Side-chain changes in a nanobody designed against a Streptomyces alpha/beta hydrolase

The target was an alpha/beta hydrolase from an unclassified Streptomyces, possibly a single domain of it: MTGLHVAEAGASGPLLLCLHGIGSSSAAFAPQLEGLAAHARVLAWDAPGYGRSPDPEAPLDLDGFADAAAGVIRARGSSAHVLGVSWGGVIALRLATRHPDLVDSVIVADSSAGSGT

The starting nanobody, numbered sequentially along its chain, was: QVQLVESGGGLVQAGGSLRLSCAASGFTIIGTLNAWYRQAPGKEREWVAAIYPSGGTTKYADSVKGRFTISRDNAKNTVYLQMNSLKPEDTAVYYCYVGGLFDYWGQGTQVTVSA

The two are predicted to dock like this:
């Protein structure tokens, strides 16, 4: 998937890739983009089909999202720390499983248990 | 318990219409990607239609454009596929798909279109 929207901040240091939850976007990571830029290159994606990113013609599965995230990392460096919120945490873990060489660490923030019920 | 249950399949003559429903329980479809796939005997499963979370943008396989409409009702936690101008080549098992925290699939509903 090409042409993904990625909000970026910071000029040097390790990559931090931020993956948003269901119904969200890169805007959820404004605190990280503002607060961590002095220490890291912060990348906050809009996942395929979300926010400003293109809608895929056919739906992606979890592997497809993981592979798209891998593409974001490869375009900017050799590996990244990955922060995933809710659904983004599921993608982060799949990314680490499918592309272990690209993932320096995974931080998973809690998903809302009541969001679907 | 997470569940997707399709209904509304059946036998219909060519040119007819069916409306498939996919009721979700155990999670909300709000903010999820919703799609329909189908599988004819001896063929690989193919994507048919999708509705995306932001803005409700819909996408269709070329073979169904203009004939099928995907929609959802968030209050009923249900995804729909309106199938019009049905053709024998639309005969297949139709599967509901919801992409969210996990990939969820229904058990499928048979649609048979007779000439």
């Amino acid at each position: 998937m090409t042409g993904l929207h990625v909000a970026e901040a910071g000029a040097s240091g390790p990559l931090l890739l931020c993956l948003h939850g269901i119904g969200s976007s890169s805007a959820a990571f404004a605190p990280q983009l503002e607060g961590l830029a002095a220490h890291a290159r912060v990348l906050a994606w809009d996942a395929p089909g979300y926010g400003r990113s293109p809608d895929p013609e056919a739906p992606l599965d979890l592997d497809g999202f993981a592979d798209a995230a891998a593409g974001v990392i490869r375009a900017r460096g050799s590996s990244a720390h990955v922060l995933g919120v809710s659904w983004g945490g599921v993608i982060a873990l799949r990314l680490a499983t499918r592309h272990p060489d690209l993932v320096d660490s995974v931080i998973v923030a809690d998903s809302s248990a009541g969001s679907g019920t | 318990q997470v569940q997707l249950v399709e209904s509304g399949g059946g036998l219909v003559q060519a040119g007819g219409s069916l409306r498939l429903s996919c009721a979700a329980s155990g999670f909300t479809i709000i903010g999820t990607l919703n799609a329909w796939y189908r599988q004819a005997p001896g063929k690989e499963r193919e994507w048919v239609a999708a509705i995306y979370p932001s803005g409700g943008t819909t996408k269709y396989a070329d073979s169904v454009k203009g004939r099928f409409t995907i929609s959802r009702d968030n209050a009923k936690n249900t995804v729909y596929l309106q199938m019009n101008s049905l053709k024998p080549e639309d005969t297949a098992v139709y599967y509901c798909y919801v992409g969210g925290l996990f990939d969820y699939w229904g058990q499928g509903t048979q649609v048979t279109v007779s000439a």

Every structure and binding outcome described here was computed, and none was measured.

The Pro53Ile mutant's predicted grip on the target was looser than that of the starting design. Pro53, in the binder's CDR2, had rested against target Tyr50, whereas the mutant could not be placed on the target with confidence. Proline restrains the backbone as well as offering a nonpolar surface, and isoleucine may have failed to preserve the loop's shape.

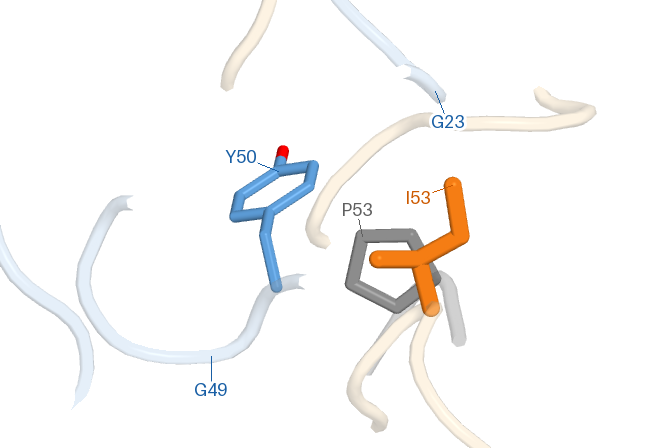
Pro53Ile near target Gly23, Gly49 and Tyr50, with the old side chain in gray, the new one in orange and target residues in blue. The close-ups each come from a single predicted structure, whose polar contacts are dashed; only those that persist from model to model count as bonds in the text.

The Gly100Ala mutant was classed by prediction as affinity-enhancing. Both glycine and alanine at this CDR3 position only grazed target Ile22 and Trp87, but binder Phe102 gained packing against target Val90. The added methyl group may have helped indirectly, by narrowing the conformations open to the loop. This mutant became the current lead.

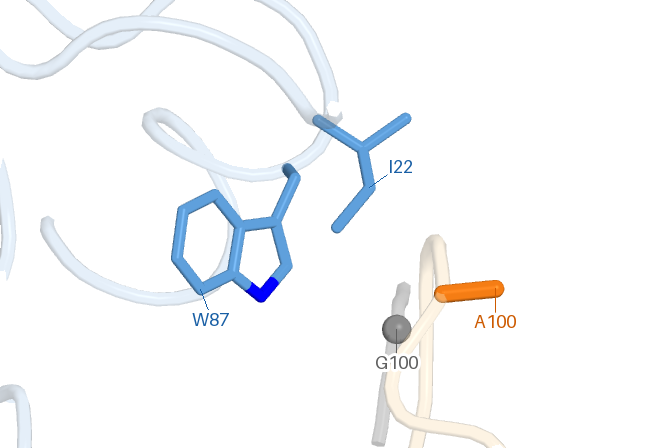
Gly100Ala beside target Ile22 and Trp87.

Predicted affinity following Tyr52Arg turned out far lower than the current lead's. In CDR2, Tyr52 had lain against target Asp55 and Pro56 and formed hydrogen bonds to the backbone of target Pro56 and Ala58. Arginine gave no reliable pose. Although a positive charge might seem suited to an acidic loop, a flexible chain was probably a poor substitute for a flat ring with a well-placed hydroxyl.

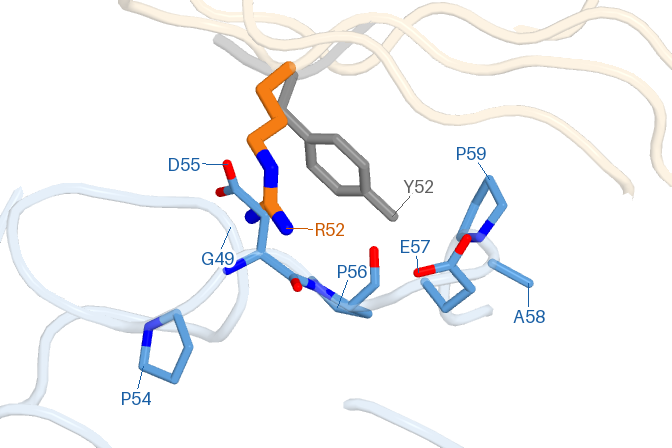
Tyr52Arg laid onto the earlier design's pose, with target Asp55, Pro56, Glu57 and Ala58.

When introduced into the current lead, Pro53Phe greatly impaired modelled binding. The proline's contact with target Tyr50 gave way to an uncertain placement of the whole binder. An aromatic ring could in principle stack on a tyrosine, but this result and that for isoleucine suggested that the CDR2 site needed proline's compactness or its backbone constraint.

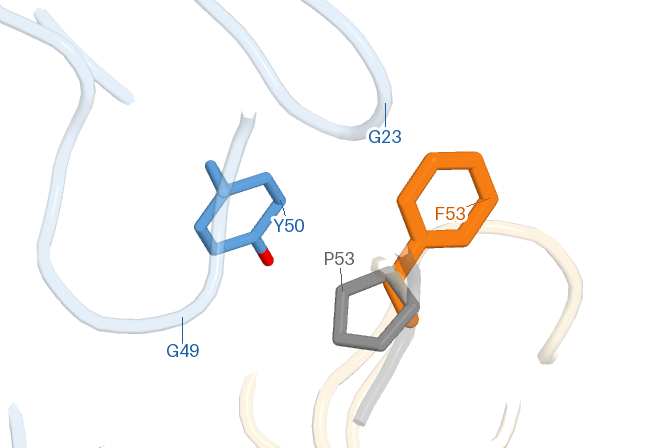
Pro53Phe near target Gly23, Gly49 and Tyr50.

For the Gly99Leu mutant, the computed verdict was a binder roughly equivalent to the current lead. Gly99 in CDR3 had made only glancing contact with target Ile22 and Tyr50, while leucine reached target Phe65 and Trp87. These aromatic residues are natural partners for an aliphatic side chain, so the contacts alone did not explain the lack of gain. Glycine was retained.

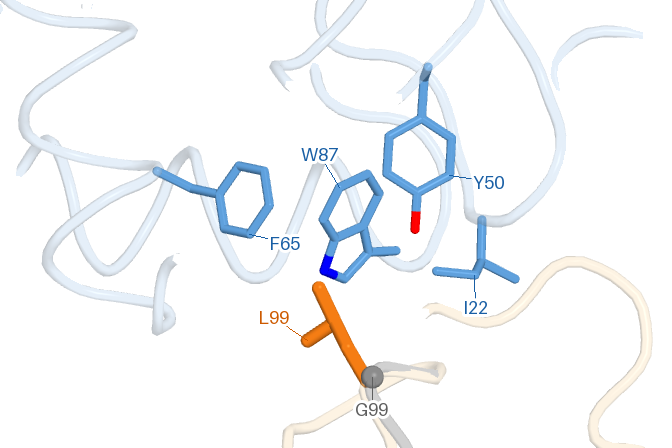
Gly99Leu among target Ile22, Tyr50, Phe65 and Trp87.

Against the current lead, Tyr52Thr was predicted to be much weaker. No dependable pose remained in place of the tyrosine's packing on target Asp55 and Pro56 and its hydrogen bonds to the target backbone. Threonine kept a hydroxyl, but presumably held it too close to the binder's main chain to span the same distance.

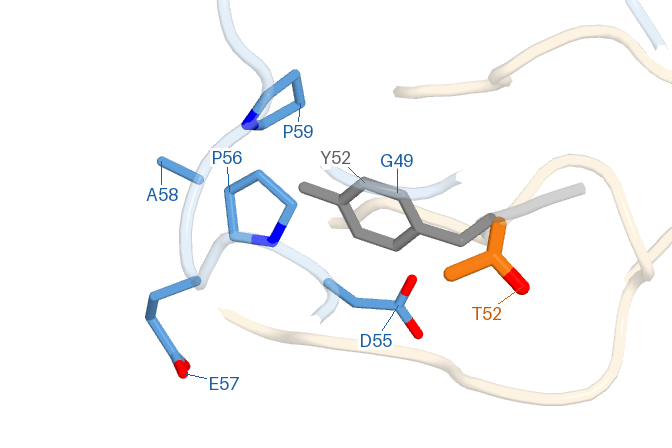
Tyr52Thr laid onto the earlier design's pose, with target Asp55, Pro56 and Ala58.

The Phe102Tyr mutant's modelled grip was neither appreciably tighter nor looser than before. Either ring at this CDR3 position leaned on Val90, in a helix of the target. The shared aromatic surface appeared to be what mattered, and the extra hydroxyl found no evident partner. The current lead kept phenylalanine.

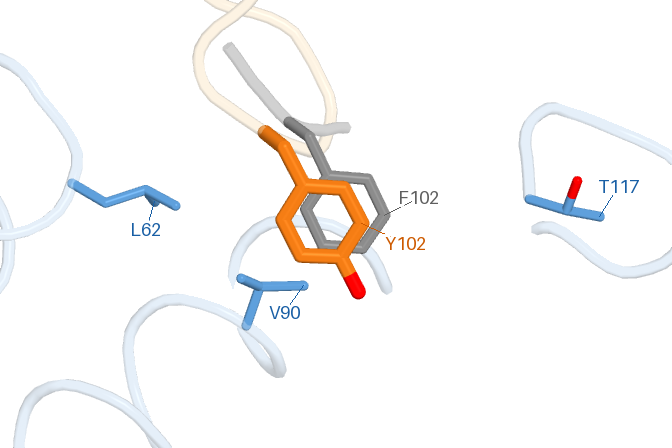
Phe102Tyr with target Leu62, Val90 and Thr117.

Prediction classed the Gly99Trp mutant as strongly affinity-reducing. Where glycine had brushed target Ile22 and Tyr50, tryptophan left the complex without a credible arrangement. Since leucine had been tolerated here, the likely difficulty was the bulk of the rigid indole in the space between CDR3 and the target.

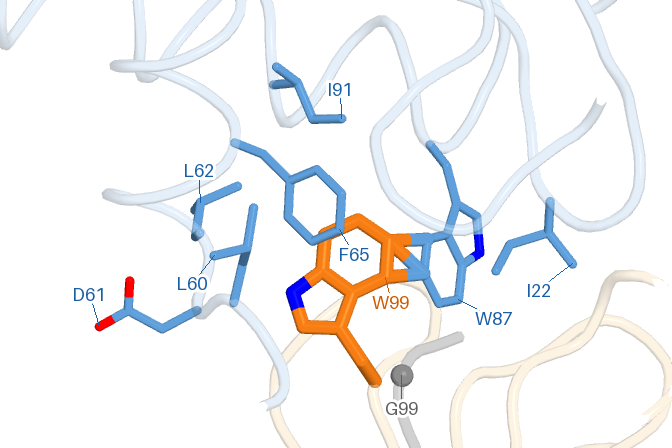
Gly99Trp with target Ile22, Leu62, Phe65 and Trp87.

Computed affinity following Leu101Ile was essentially unchanged. Leu101 in CDR3 had packed against target Val90, whereas isoleucine touched target Ser86, Trp87 and Val90 only lightly. Elsewhere, binder Thr57 gained packing on target Asp55. The site seemed to accept either aliphatic shape, and the mutation was not carried forward.

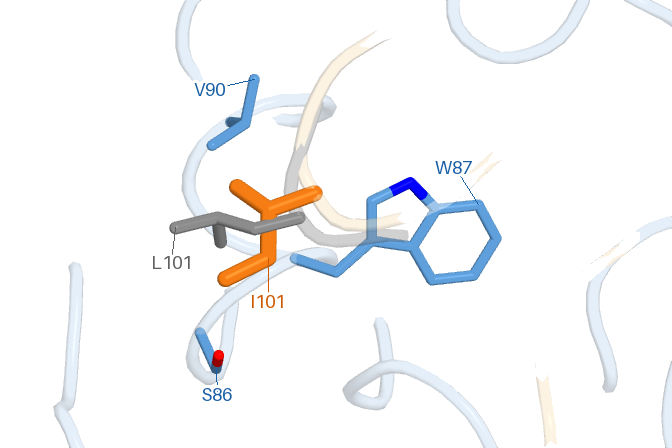
Leu101Ile beside target Ser86, Trp87 and Val90.

Introducing Tyr52Asp severely impaired predicted binding. The mutant had no trustworthy pose to replace the one in which tyrosine met the target loop from Asp55 to Ala58. Aspartate removed the ring and would have brought negative charge toward target Asp55 and Glu57. Repulsion may have contributed, but the losses with arginine and threonine pointed to the missing tyrosine as the common cause.

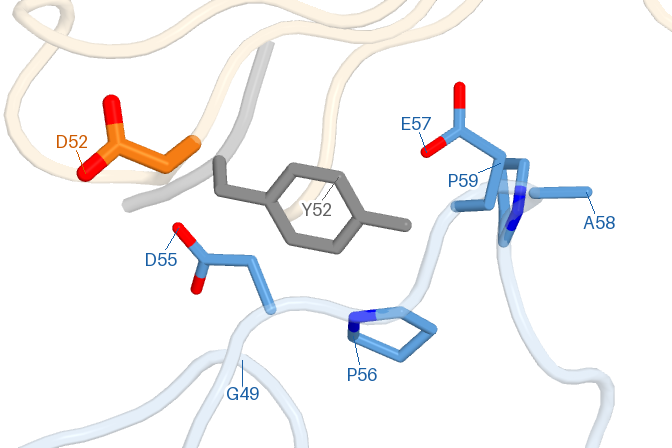
Tyr52Asp laid onto the earlier design's pose, with target Asp55, Pro56, Glu57 and Ala58.

For the Leu33Ile mutant, the predicted verdict was a greatly improved binder. Leu33 in CDR1 had packed on target Pro59, and isoleucine kept that contact while also engaging target Tyr50. Hydrogen bonds were lost from binder Tyr52 to the target's Ala58 backbone, from binder Ser54 to the target's Gly49 backbone, and from binder Thr57 to target Asp55. A better nonpolar fit, obtained by moving the side chain's branch point, apparently outweighed them. This mutant, which retained Gly100Ala, became the current lead.

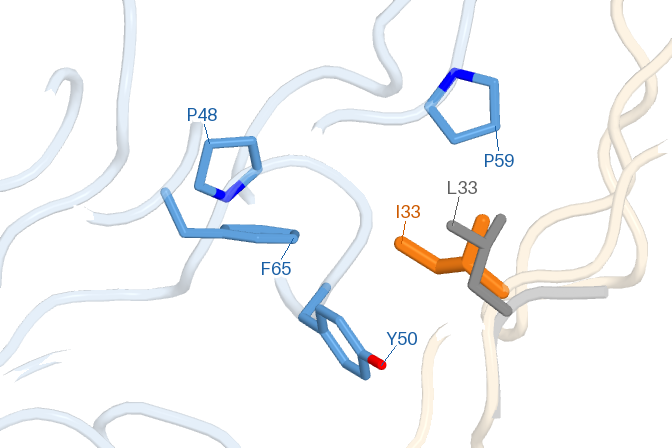
Leu33Ile with target Pro48, Tyr50, Pro59 and Phe65.

Compared with the current lead, Lys59Asn was weaker in the predictions. Binder Lys59, in CDR2, had lain along target Asp55 and Glu57 and formed a salt bridge with the latter. Asparagine still touched Glu57 and hydrogen-bonded to its backbone, but lost both the ion pair and the packing on Asp55. This acidic stretch seemed to prefer a long, positively charged partner.

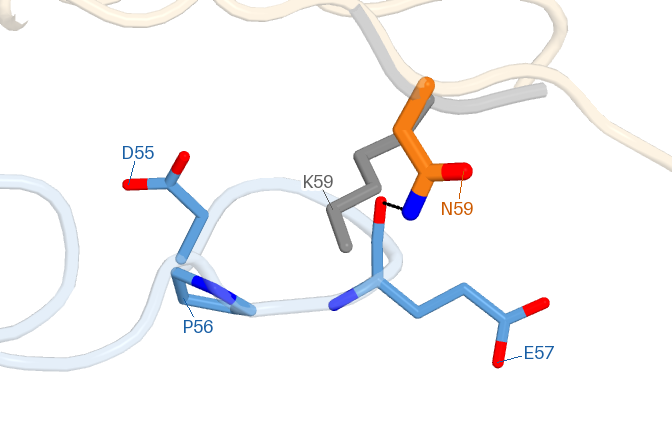
Lys59Asn beside target Asp55, Pro56 and Glu57.

The Ile33Lys mutant's expected grip was far looser than the current lead's. Isoleucine had fitted against target Tyr50 and Pro59, while lysine yielded no convincing model of the complex. Both leucine and isoleucine had been accommodated at this position, so the probable cost was that of putting a charged group into a nonpolar contact.

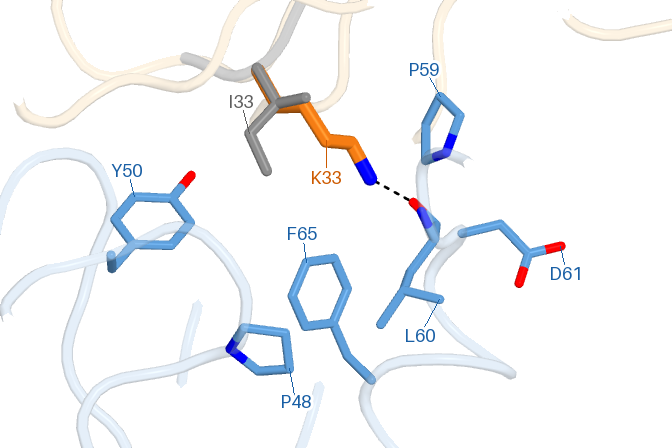
Ile33Lys with target Tyr50, Pro59, Asp61 and Phe65.

The Ala35Ile mutant was classed computationally as affinity-reducing. Either residue at this CDR1 position packed on target Pro59, but the surroundings changed. Binder Thr57 regained its hydrogen bond to target Asp55, and binder Ala100 and Leu101 gained packing on target Trp87 and Ile22, respectively. However, binder Ile33 lost its packing on Pro59, and hydrogen bonds disappeared between the binder's Gly31 backbone and target Tyr50, and between binder Tyr97 and the target's Leu60 backbone. The larger side chain probably displaced its neighbors from a better arrangement.

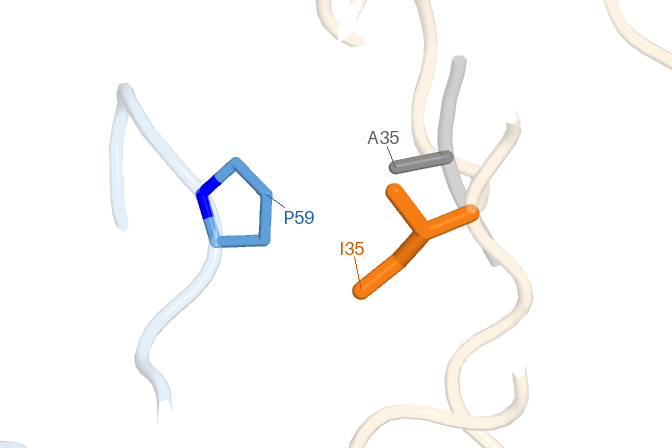
Ala35Ile against target Pro59.

Modelled affinity following Gly99Val turned out far higher. Valine replaced the glycine's faint contacts with target Ile22 and Tyr50 by packing on target Phe65 and Trp87. Leucine had reached the same residues without benefit and tryptophan had been harmful, so the identity of the partners could not explain the gain. Valine's compact, beta-branched shape may have fitted with less strain, although it was also tested with Ile33 present, which the others were not. This mutant became the current lead.

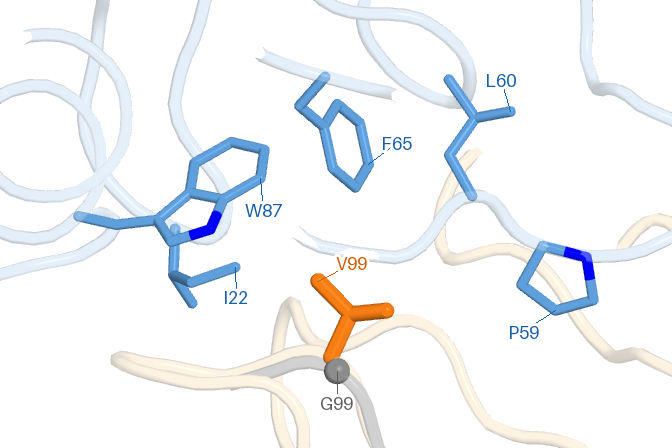
Gly99Val among target Ile22, Leu60, Phe65 and Trp87.

When introduced into the current lead, Thr32Phe sharply impaired computed binding. Thr32 in CDR1 had only skimmed target Ile22 and Tyr50, and phenylalanine packed properly on Ile22. Yet the backbone hydrogen bond between binder Gly31 and target Gly23 was lost, as was the packing of binder Ile33 and Ala35 on target Pro59. The ring seemed to have won its contact by pushing CDR1 out of position.

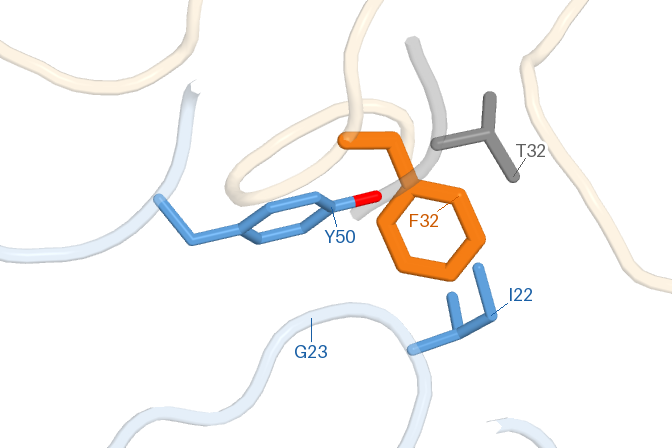
Thr32Phe beside target Ile22, Gly23 and Tyr50.

For the Tyr52Ser mutant, the modelled verdict was a badly impaired binder. In the current lead, Tyr52 covered target Gly49, Asp55 and Pro56 and hydrogen-bonded to the backbone of Pro56. With serine, the pose became indeterminate. As with threonine, a hydroxyl alone was apparently insufficient without the ring's reach and surface.

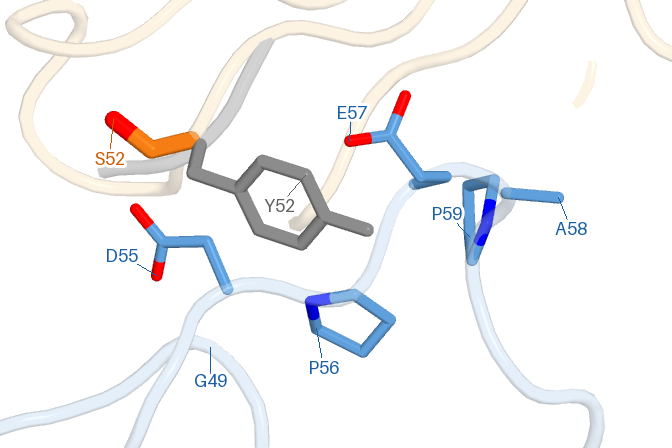
Tyr52Ser laid onto the earlier design's pose, with target Gly49, Asp55 and Pro56.

The best design overall was Leu33Ile + Gly99Val + Gly100Ala, which had a confidently modelled interface and was predicted to bind far better than the starting nanobody. Its sequence was: QVQLVESGGGLVQAGGSLRLSCAASGFTIIGTINAWYRQAPGKEREWVAAIYPSGGTTKYADSVKGRFTISRDNAKNTVYLQMNSLKPEDTAVYYCYVVALFDYWGQGTQVTVSA

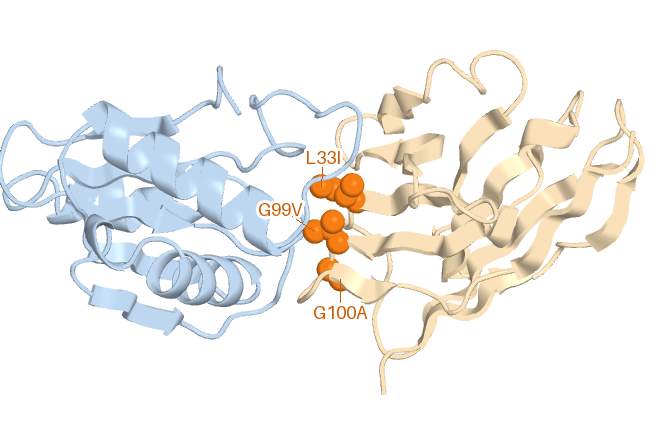
The whole final complex, with the target in pale blue, the binder in pale orange and the side chains that differ from the start as orange spheres.

Taken together, the predictions favored a close nonpolar fit around target Pro59, which was contacted by binder Ile33, Ala35, Trp47, Ala50 and Tyr97. Binder position 33 did best with isoleucine, which also reached target Tyr50, and position 35 with the small alanine. Along the target's neighboring loop surface, the preferred CDR2 residues were tyrosine at 52 for packing and a hydrogen bond to the Pro56 backbone, proline at 53 against Tyr50, and lysine at 59 opposite Glu57.

In CDR3, the predictions favored valine at 99 against target Phe65 and Trp87, and alanine at 100, whose backbone hydrogen-bonded to Trp87 in the final model. Near target Val90, binder position 101 accepted leucine or isoleucine, and 102 either phenylalanine or tyrosine. Binder Gly31, Tyr97 and Asp103 added hydrogen bonds involving backbone atoms but were not varied, so the cost of Asp103 lying near the like charge of target Asp61 remained unknown.

The changes to avoid, according to the predictions, were replacing binder Tyr52 or Pro53, putting a charge at 33 or removing the one at 59, and adding bulk at 32 or 35 or a large ring at 99. Modest, well-fitting aliphatic side chains were favored over larger ones that gained a contact at the expense of their neighbors.